The target is a dinitrogenase iron-molybdenum cofactor biosynthesis domain-containing protein from Bradyrhizobium.

Target sequence: MKIDSTTFGTITIDGKTYEHDVVVRLSGEIVKRKKKLSKKLHGTSHVLSEDEARFLFERGCDQVVIGSGQMGNVHLSPEAEAYFERKGCEVLLKPTPEAIQMFNRSRARRIGLFHVTC

Starting nanobody binder, numbered sequentially rather than by an antibody scheme: QVQLQESGGGLVQAGGSLRLSCTTSGLISRIDPLSWFRQAPGEEREFVGAIQRTGSRTDYADSVKGRFTISRDNAKNTFYLQMNSLKTEDTAVYYCAALVQSPSNPLDFYIYWGQGTQVTVSS

Here is the predicted structure of the unmutated complex.
């Protein structure tokens, strides 16, 4: 599976274009990001909550690759960072265009979260 | 290479309005999006809003939605941030930023920032 490209508000994966934030599961399944899990706790989807980190994590995950938006505005709350650390899951957080390259090059068992606006 | 220059900042009373301008140069046809950010003293930079190259899609932070509007004037190579119903919490240095995709690699992007313009909202 390959992440092909991104534009403002979109991401294209295996030739299909999504017009929202996506989660790429270990299986390669593409699902919609659950922004409400972060907005409910922090008032914004730009601070990733522990609840959203729990939603993202899958047993057997070595890496979580997080695309923080075209301009790099998403970051983890301290609780979300601690959650992934306790699970032994490495977090790679970069602006979404760079995060896509990291995801495509990685040979680890990884999941992805890609924020596609700013 | 893109060069950006903000203007229009200043002192305004709460409830007032102000329009910021961001004049662009260089590869303007390749800017997607053009964004506004702000930073108050001692705080992290905060996303304000963005406008797509075609102008058909905009995105705003929840804190400014309904009060701020981004627009563009292609003939003048200028983007605007119209700020209405201003609050003291809107006090910050405002920056425009341009995201430009590399012509040689669609996954390579460059961000160009303006110098910033101060907006001060007094009660």
């Amino acid at each position: 599976m390959k992440i092909d490209s991104t534009t403002f508000g979109t991401i294209t994966i295996d030739g299909k274009t999504y017009e929202h934030d996506v989660v790429v599961r270990l299986s390669g399944e593409i699902v919609k990001r659950k922004k409400k899990l972060s907005k409910k706790l922090h008032g914004t989807s730009h601070v990733l909550s522990e609840d959203e980190a729990r939603f993202l994590f899958e047993r057997g995950c070595d890496q979580v690759v997080i695309g923080s938006g075209q301009m790099g505005n998403v970051h983890l709350s301290p609780e979300a960072e601690a959650y992934f650390e306790r699970k032994g899951c490495e977090v790679l957080l970069k602006p979404t265009p760079e995060a896509i390259q990291m995801f495509n090059r990685s040979r680890a068992r990884r999941i992805g979260l890609f924020h596609v606006t700013c | 290479q893109v060069q950006l220059q903000e203007s229009g900042g200043g002192l305004v009373q709460a409830g007032g309005s102000l329009r910021l301008s961001c004049t662009t140069s260089g590869l303007i046809s390749r800017i997607d999006p053009l964004s506004w950010f702000r930073q108050a003293p001692g705080e992290e930079r905060e996303f304000v809003g963005a406008i797509q190259r075609t102008g058909s899609r905009t995105d705003y932070a929840d804190s400014v939605k309904g009060r701020f509007t981004i627009s563009r004037d292609n003939a003048k190579n200028t983007f605007y941030l119209q700020m209405n119903s201003l609050k003291t919490e809107d006090t910050a240095v405002y920056y425009c930023a341009a995201l430009v995709q590399s012509p040689s690699n669609p996954l390579d992007f460059y961000i160009y920032w303006g110098q910033g313009t101060q907006v001060t909202v007094s009660s």

All structures and binding outcomes here are computed predictions, not measurements.

## Candidate 1

Q: The starting binder, the first incumbent, has no reliable pose, so its contacts are unknown. Is A50R+L99R, in CDR2 and CDR3, predicted to render it less effective at binding?

A: Yes, less effective. The two long, positive side chains leave the pose unresolved, and no contacts explain the decline.

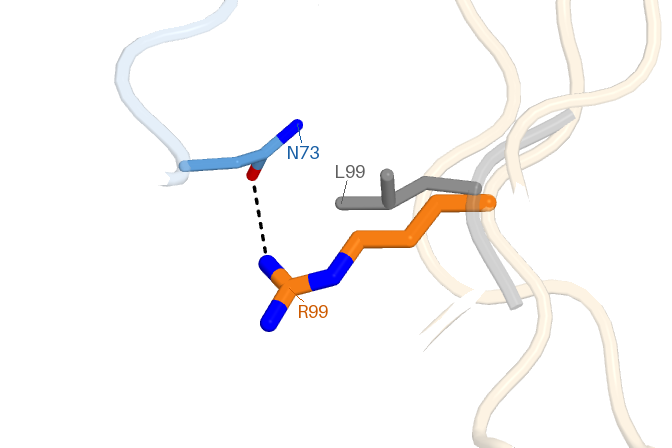
L99R near target N73, with the binders superimposed, the old side chain gray, the new one orange and the target's residues blue. In every panel, a dashed line is a polar contact in that particular model; the text goes by what most predictions agree on, which may be fewer bonds.

## Candidate 2

Q: R57G+F109Y removes a CDR2 side chain and adds a hydroxyl to a CDR3 ring. Is predicted binding lower or higher afterward?

A: Lower. The binder's placement remains too uncertain to suggest why.

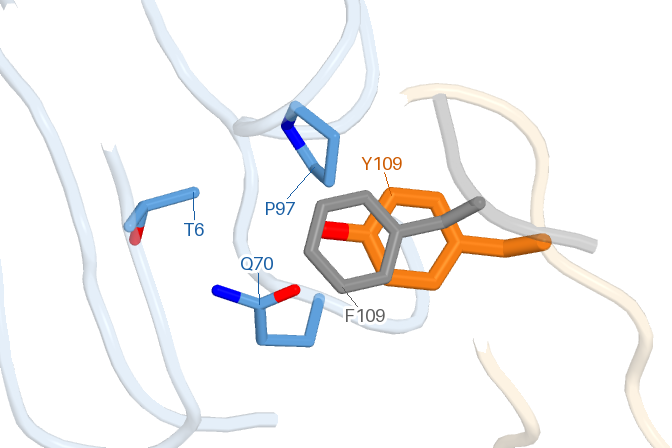
F109Y with target T6, Q70 and P97.

## Candidate 3

Q: D32G+L107K+F109D removes a CDR1 acid and swaps two hydrophobic CDR3 residues for charged ones. Is it expected to be affinity-enhancing or affinity-reducing?

A: Expected to be reducing. Losing nonpolar surface may matter, but there is no dependable pose to check.

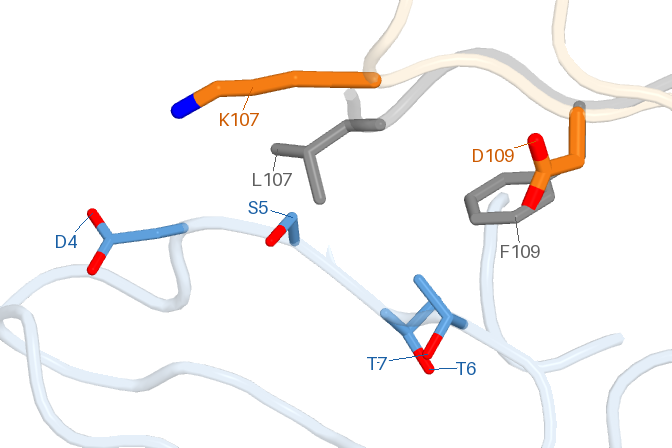
L107K+F109D with target D4, S5, T6 and T7, the binders superimposed.

## Candidate 4

Q: S35D+L99N+F109D puts an acid in CDR1 and makes CDR3 more polar. What does it do to predicted affinity?

A: Lowers it. Again no clear pose emerges to supply a reason, and the starting binder remains the incumbent.

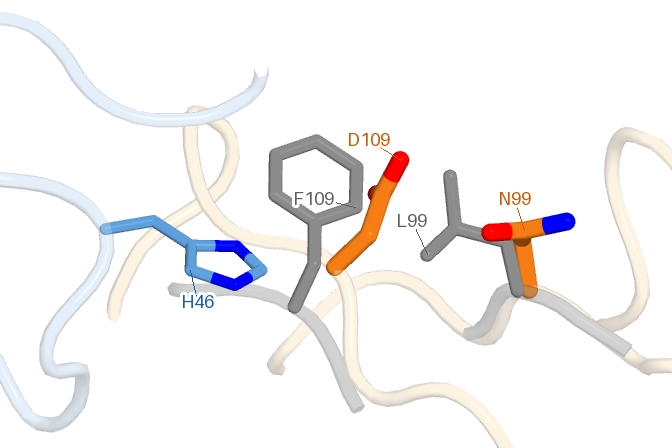
L99N+F109D with target H46, the binders superimposed.

## Candidate 5

Q: P33I+S35I places isoleucines at two CDR1 positions with no known contacts. Does it render the binder less effective in the prediction?

A: No, far more effective, and both edits carry forward. A defined pose appears, with binder I33 against target F8 and binder I35 against target M71. Branched hydrocarbon side chains plausibly suit these two nonpolar partners, and removing proline may also free the backbone. Neither edit is tested alone.

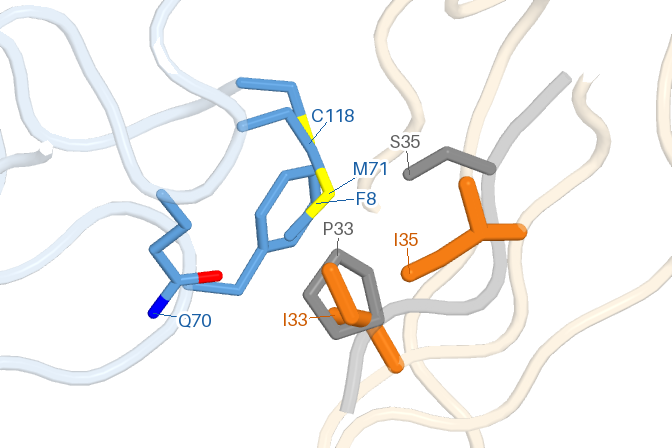
P33I+S35I with target F8, Q70, M71 and C118.

## Candidate 6

Q: Binder R57 lies against target F8 and G9 and forms a salt bridge with target E19. Binder L99 touches target Q70 and M71, while its neighbor V100 has no consistent partner. Is modelled binding lower or higher after R57K+L99R+V100A?

A: Higher, making this the incumbent. Binder K57 keeps the packing without the salt bridge, A100 stays unengaged, and R99 hydrogen-bonds to target Q70. Binder I33, Q52 and D59 gain contacts with target Q70, the F8 backbone and C118, respectively, while binder P106 leaves target S5.

Arginine may help by offering the glutamine a hydrogen-bond donor, which leucine's side chain lacks. The same edit accompanies a loss in candidate 1, so any benefit seems to depend on context.

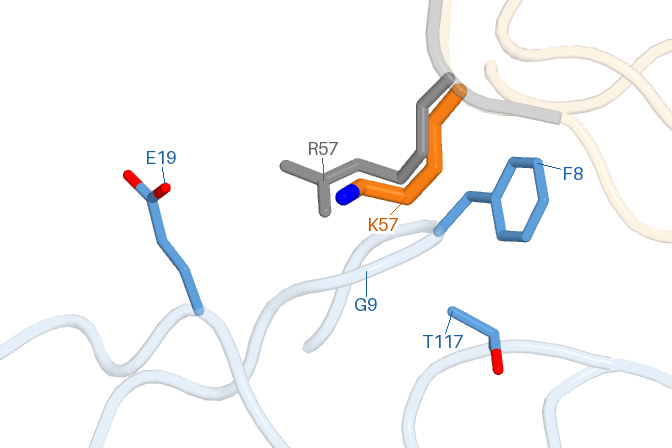
R57K with target F8, G9, E19 and T117.

## Candidate 7

Q: Binder L107 contacts target S5, I100 and Q101, also bonding to the last through its backbone, and binder F109 rests on target P97. Is L107Q+F109D expected to enhance or reduce affinity?

A: To reduce it greatly. The pose becomes uncertain, perhaps because an amide and an acid are poor covers for the nonpolar patch at target P97 and I100.

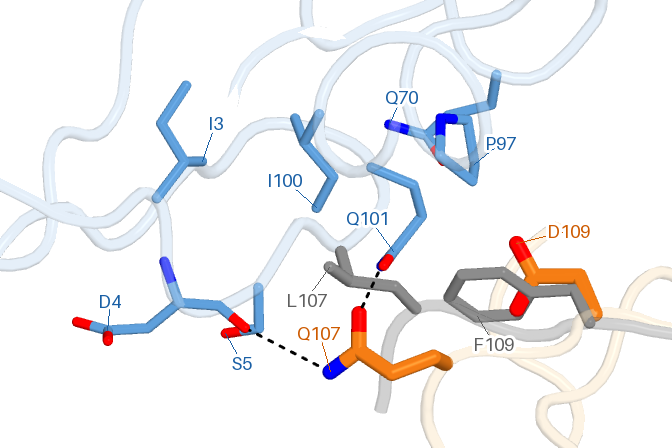
L107Q+F109D with target S5, P97, I100 and Q101.

## Candidate 8

Q: Binder A50 grazes target F8 and C118, and binder R99 touches and hydrogen-bonds to target Q70. What does A50G+R99N do to computed affinity?

A: Lowers it sharply. Binder G50 keeps the faint contacts, and N99 still bonds to target Q70 while touching target M71. New contacts form elsewhere, but the binder's L107 backbone loses its bond to target Q101. These changes do not readily explain so large a drop.

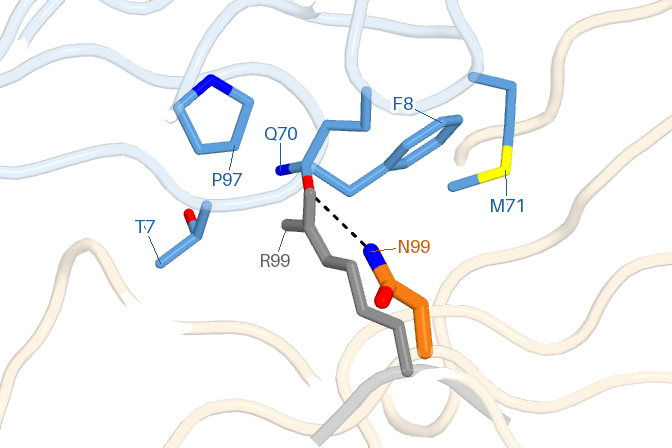
R99N with target F8, Q70, M71 and P97.

## Candidate 9

Q: Binder Q52 touches target F8 and hydrogen-bonds to its backbone, while binder D108 bonds to target Q101. Is Q52E+D108N predicted to make binding less effective?

A: Yes, less effective. Binder E52 still touches target F8, but both hydrogen bonds disappear. The pose shifts, bringing binder K65 close to the similarly charged target K39. Charged glutamate cannot donate a hydrogen bond as glutamine can, which may account for part of the loss.

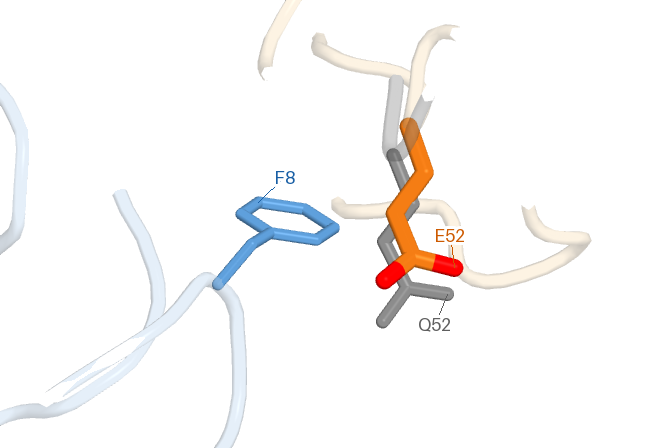
Q52E with target F8.

## Candidate 10

Q: Binder I35 contacts target M71, binder L107 meets target S5, I100 and Q101, and binder F109 covers target P97. Is predicted binding lower or higher after I35S+L107Y+F109I?

A: Higher, and all three edits enter the incumbent. Binder Y107 lies against target P97, I100 and Q101, and binder I109 against target P95 and P97. Both hydrogen-bond through their backbones to target E98, suggesting that the pair seats CDR3 better on this helix.

Binder S35 still reaches target M71, so isoleucine appears dispensable there. Binder I33 also gains that methionine, and framework F37 and F47 pick up target N73 and H46, respectively. Some contacts lapse, including binder Q52's hydrogen bond.

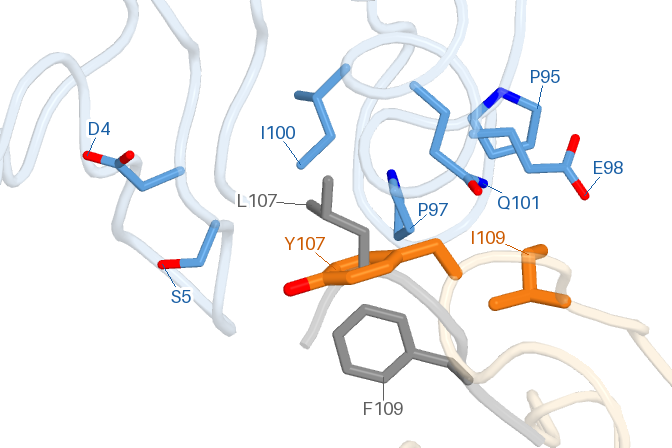
L107Y+F109I with target P95, P97, E98, I100 and Q101.

## Candidate 11

Q: Binder S35 touches target M71, binder I51 only brushes target F8, and binder Y107 sits on the target's P97–Q101 helix. Is S35K+I51P+Y107D expected to be affinity-enhancing or affinity-reducing?

A: Expected to be strongly reducing, with no reliable pose. Two charges arrive beside largely nonpolar partners, and proline may distort CDR2. Any of these could be responsible.

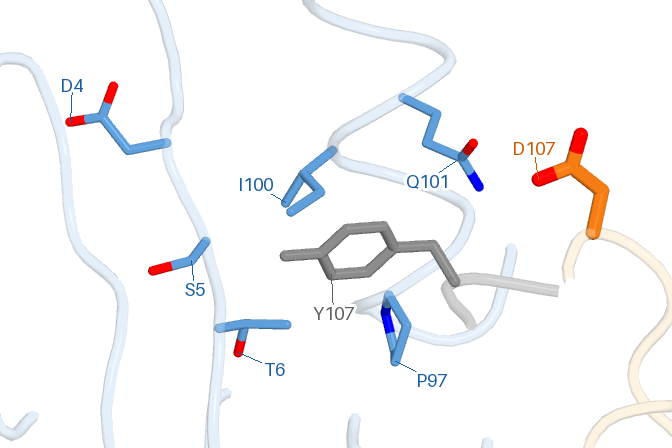
Y107D overlaid on the incumbent's pose, with target P97, I100 and Q101.

## Candidate 12

Q: Binder I33 spans target F8, Q70 and M71. Binder N105 hydrogen-bonds to target Q101, on the helix that binder Y107 covers. What does I33G+N105D+Y107L do to modelled affinity?

A: Lowers it greatly, and the binder can no longer be placed with confidence. Removing a hydrophobic side chain, a hydrogen-bond donor and an aromatic ring probably undermines two regions of the interface at once.

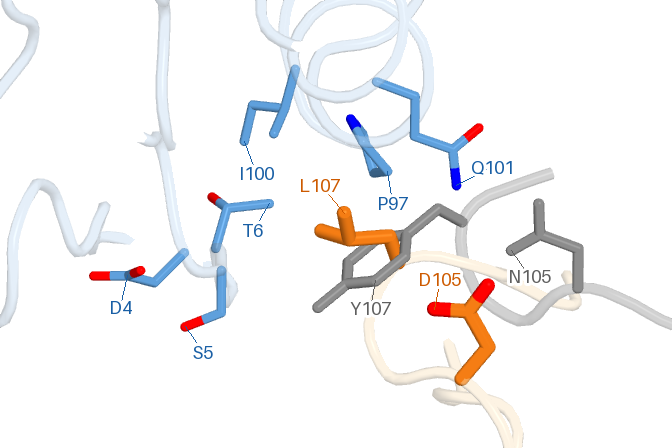
N105D+Y107L with target P97, I100 and Q101.

## Candidate 13

Q: Binder R99 contacts target M71 and hydrogen-bonds to both the backbone and side chain of target Q70. Binder D108 bonds to target Q101 but sits near another acid, target E98. Does R99L+D108R render predicted binding less effective?

A: Yes, far less. Binder L99 keeps the packing without the hydrogen bonds, and R108 hardly reaches target E98. Neither it nor binder N105 bonds to target Q101. The lost polar contacts likely outweigh any relief from charge repulsion.

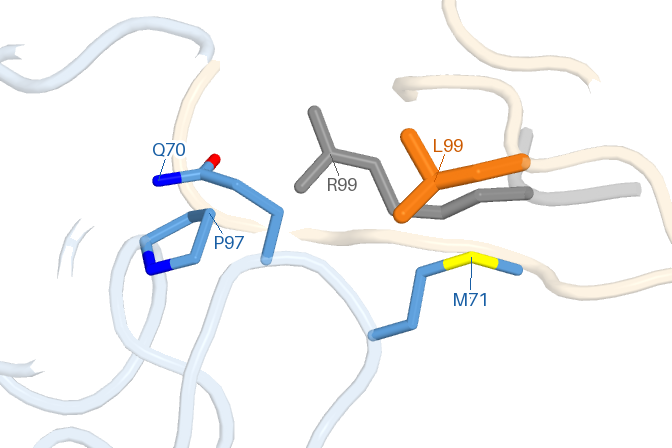
R99L with target Q70, M71 and P97.

## Candidate 14

Q: Binder T58 in CDR2 skims target F8, and binder I111 in CDR3 presses against target M71. Is computed binding lower or higher after T58V+I111P?

A: Much lower, and the pose is unresolved. Proline may bend CDR3 and disrupt the methionine contact, though losing the threonine hydroxyl could also contribute.

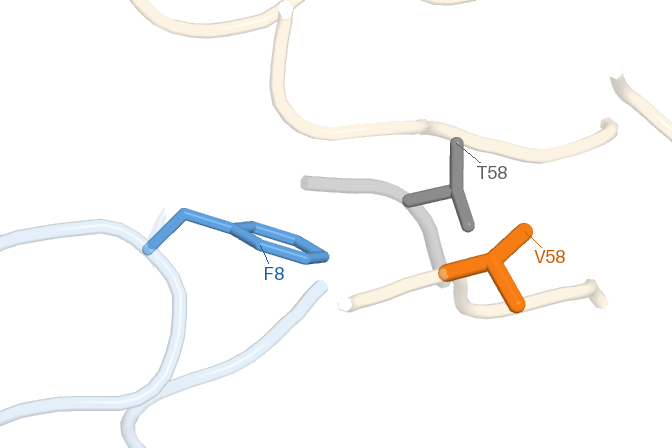
T58V with target F8.

## Candidate 15

Q: Binder D59 touches target F8 and C118 and hydrogen-bonds to the latter's backbone. Binder R99 and N105 bond to target Q70 and Q101, respectively. Is D59G+R99K+N105L expected to enhance or reduce affinity?

A: To reduce it severely, leaving no trustworthy pose. Glycine and leucine offer no side-chain hydrogen bonds, and lysine keeps arginine's charge without its broad, flat array of donors. The cost may be shared among all three.

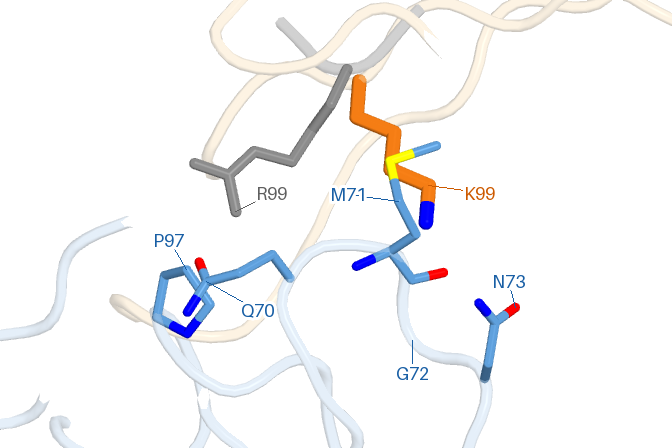
R99K overlaid on the incumbent's pose, with target Q70, M71, G72 and N73.

## Candidate 16

Q: Binder R99 engages target Q70 and M71, while binder Y107 covers target P97, I100 and Q101 and bonds to the target's E98 backbone. What does R99L+Y107L do to predicted affinity?

A: Lowers it steeply. The leucines retain much of the packing, but binder L107 misses target I100. Hydrogen bonds to target Q70 and E98 vanish, including the one from binder I109. Despite added contacts at target T117 and C118, hydrophobic bulk seems a poor substitute for those bonds.

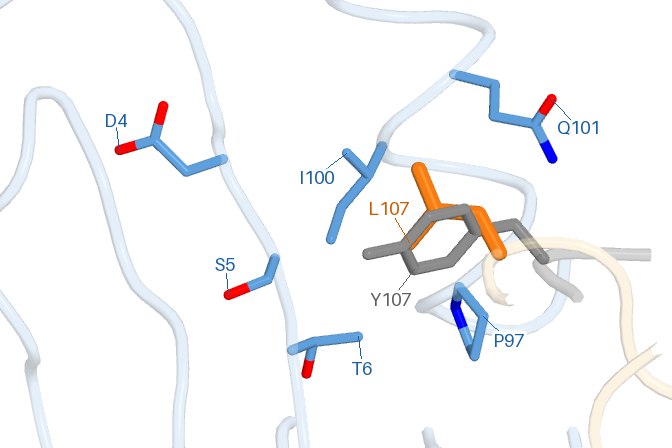
Y107L with target P97, I100 and Q101.

## Candidate 17

Q: Binder Y107 rests on the target's P97–Q101 helix, and binder I111 on target M71. Is Y107K+I111P predicted to leave the binder less effective?

A: Yes, far less effective, with no settled pose. Flexible, charged lysine may cover the helix poorly, and proline may strain the loop. Their effects cannot be separated.

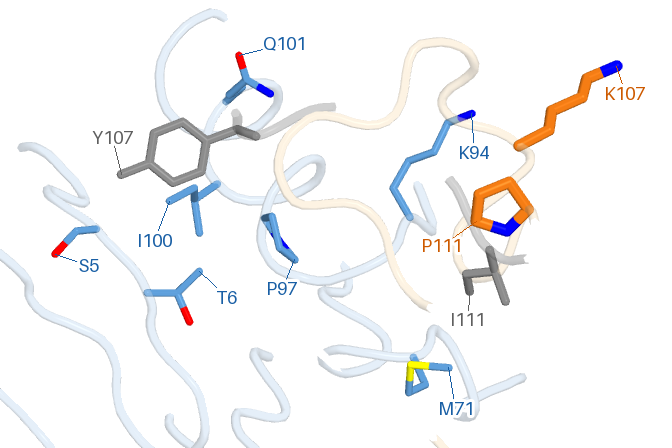
Y107K+I111P overlaid on the incumbent's pose, with target M71, P97, I100 and Q101.

## The final design

The best design is candidate 10, with a confidently modelled interface and far better predicted binding than the start. It carries P33I+R57K+L99R+V100A+L107Y+F109I, with position 35 back to serine.

Final sequence: QVQLQESGGGLVQAGGSLRLSCTTSGLISRIDILSWFRQAPGEEREFVGAIQRTGSKTDYADSVKGRFTISRDNAKNTFYLQMNSLKTEDTAVYYCAARAQSPSNPYDIYIYWGQGTQVTVSS

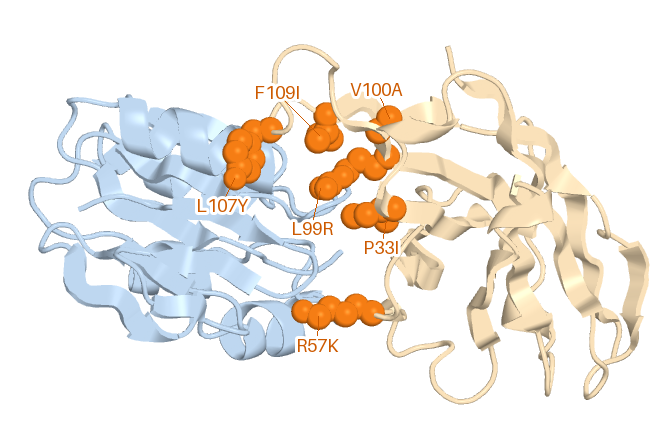
The final complex, with the target pale blue, the binder pale orange and side chains that differ from the start as orange spheres.

## What this target wants

The predictions favor nonpolar cover for target F8 and M71. Binder I33 bridges both, and I111 and F37 add to the methionine contact, while a small serine suffices at binder position 35. Binder A50, Q52, K57 and D59 surround target F8, with the last two hydrogen-bonding to target backbone. In the binder's framework, F47 covers target H46, N73 and C118, and D62 forms a salt bridge with target K39.

At the target's P97–Q101 helix, they favor an aromatic tyrosine at binder position 107 and a branched isoleucine at 109, both with backbones bonded to target E98. They also favor polar partners for the glutamines: binder R99 for target Q70, and binder N105 and D108 for target Q101.

Because edits come in groups, advice on any one position is an inference. With that limit, the predictions disfavor binders with charge at 35, 107 or 109, proline at 51 or 111, or glycine at 33, 50 or 59. They likewise disfavor replacing the hydrogen-bonding side chains of binder R99, N105 and D108.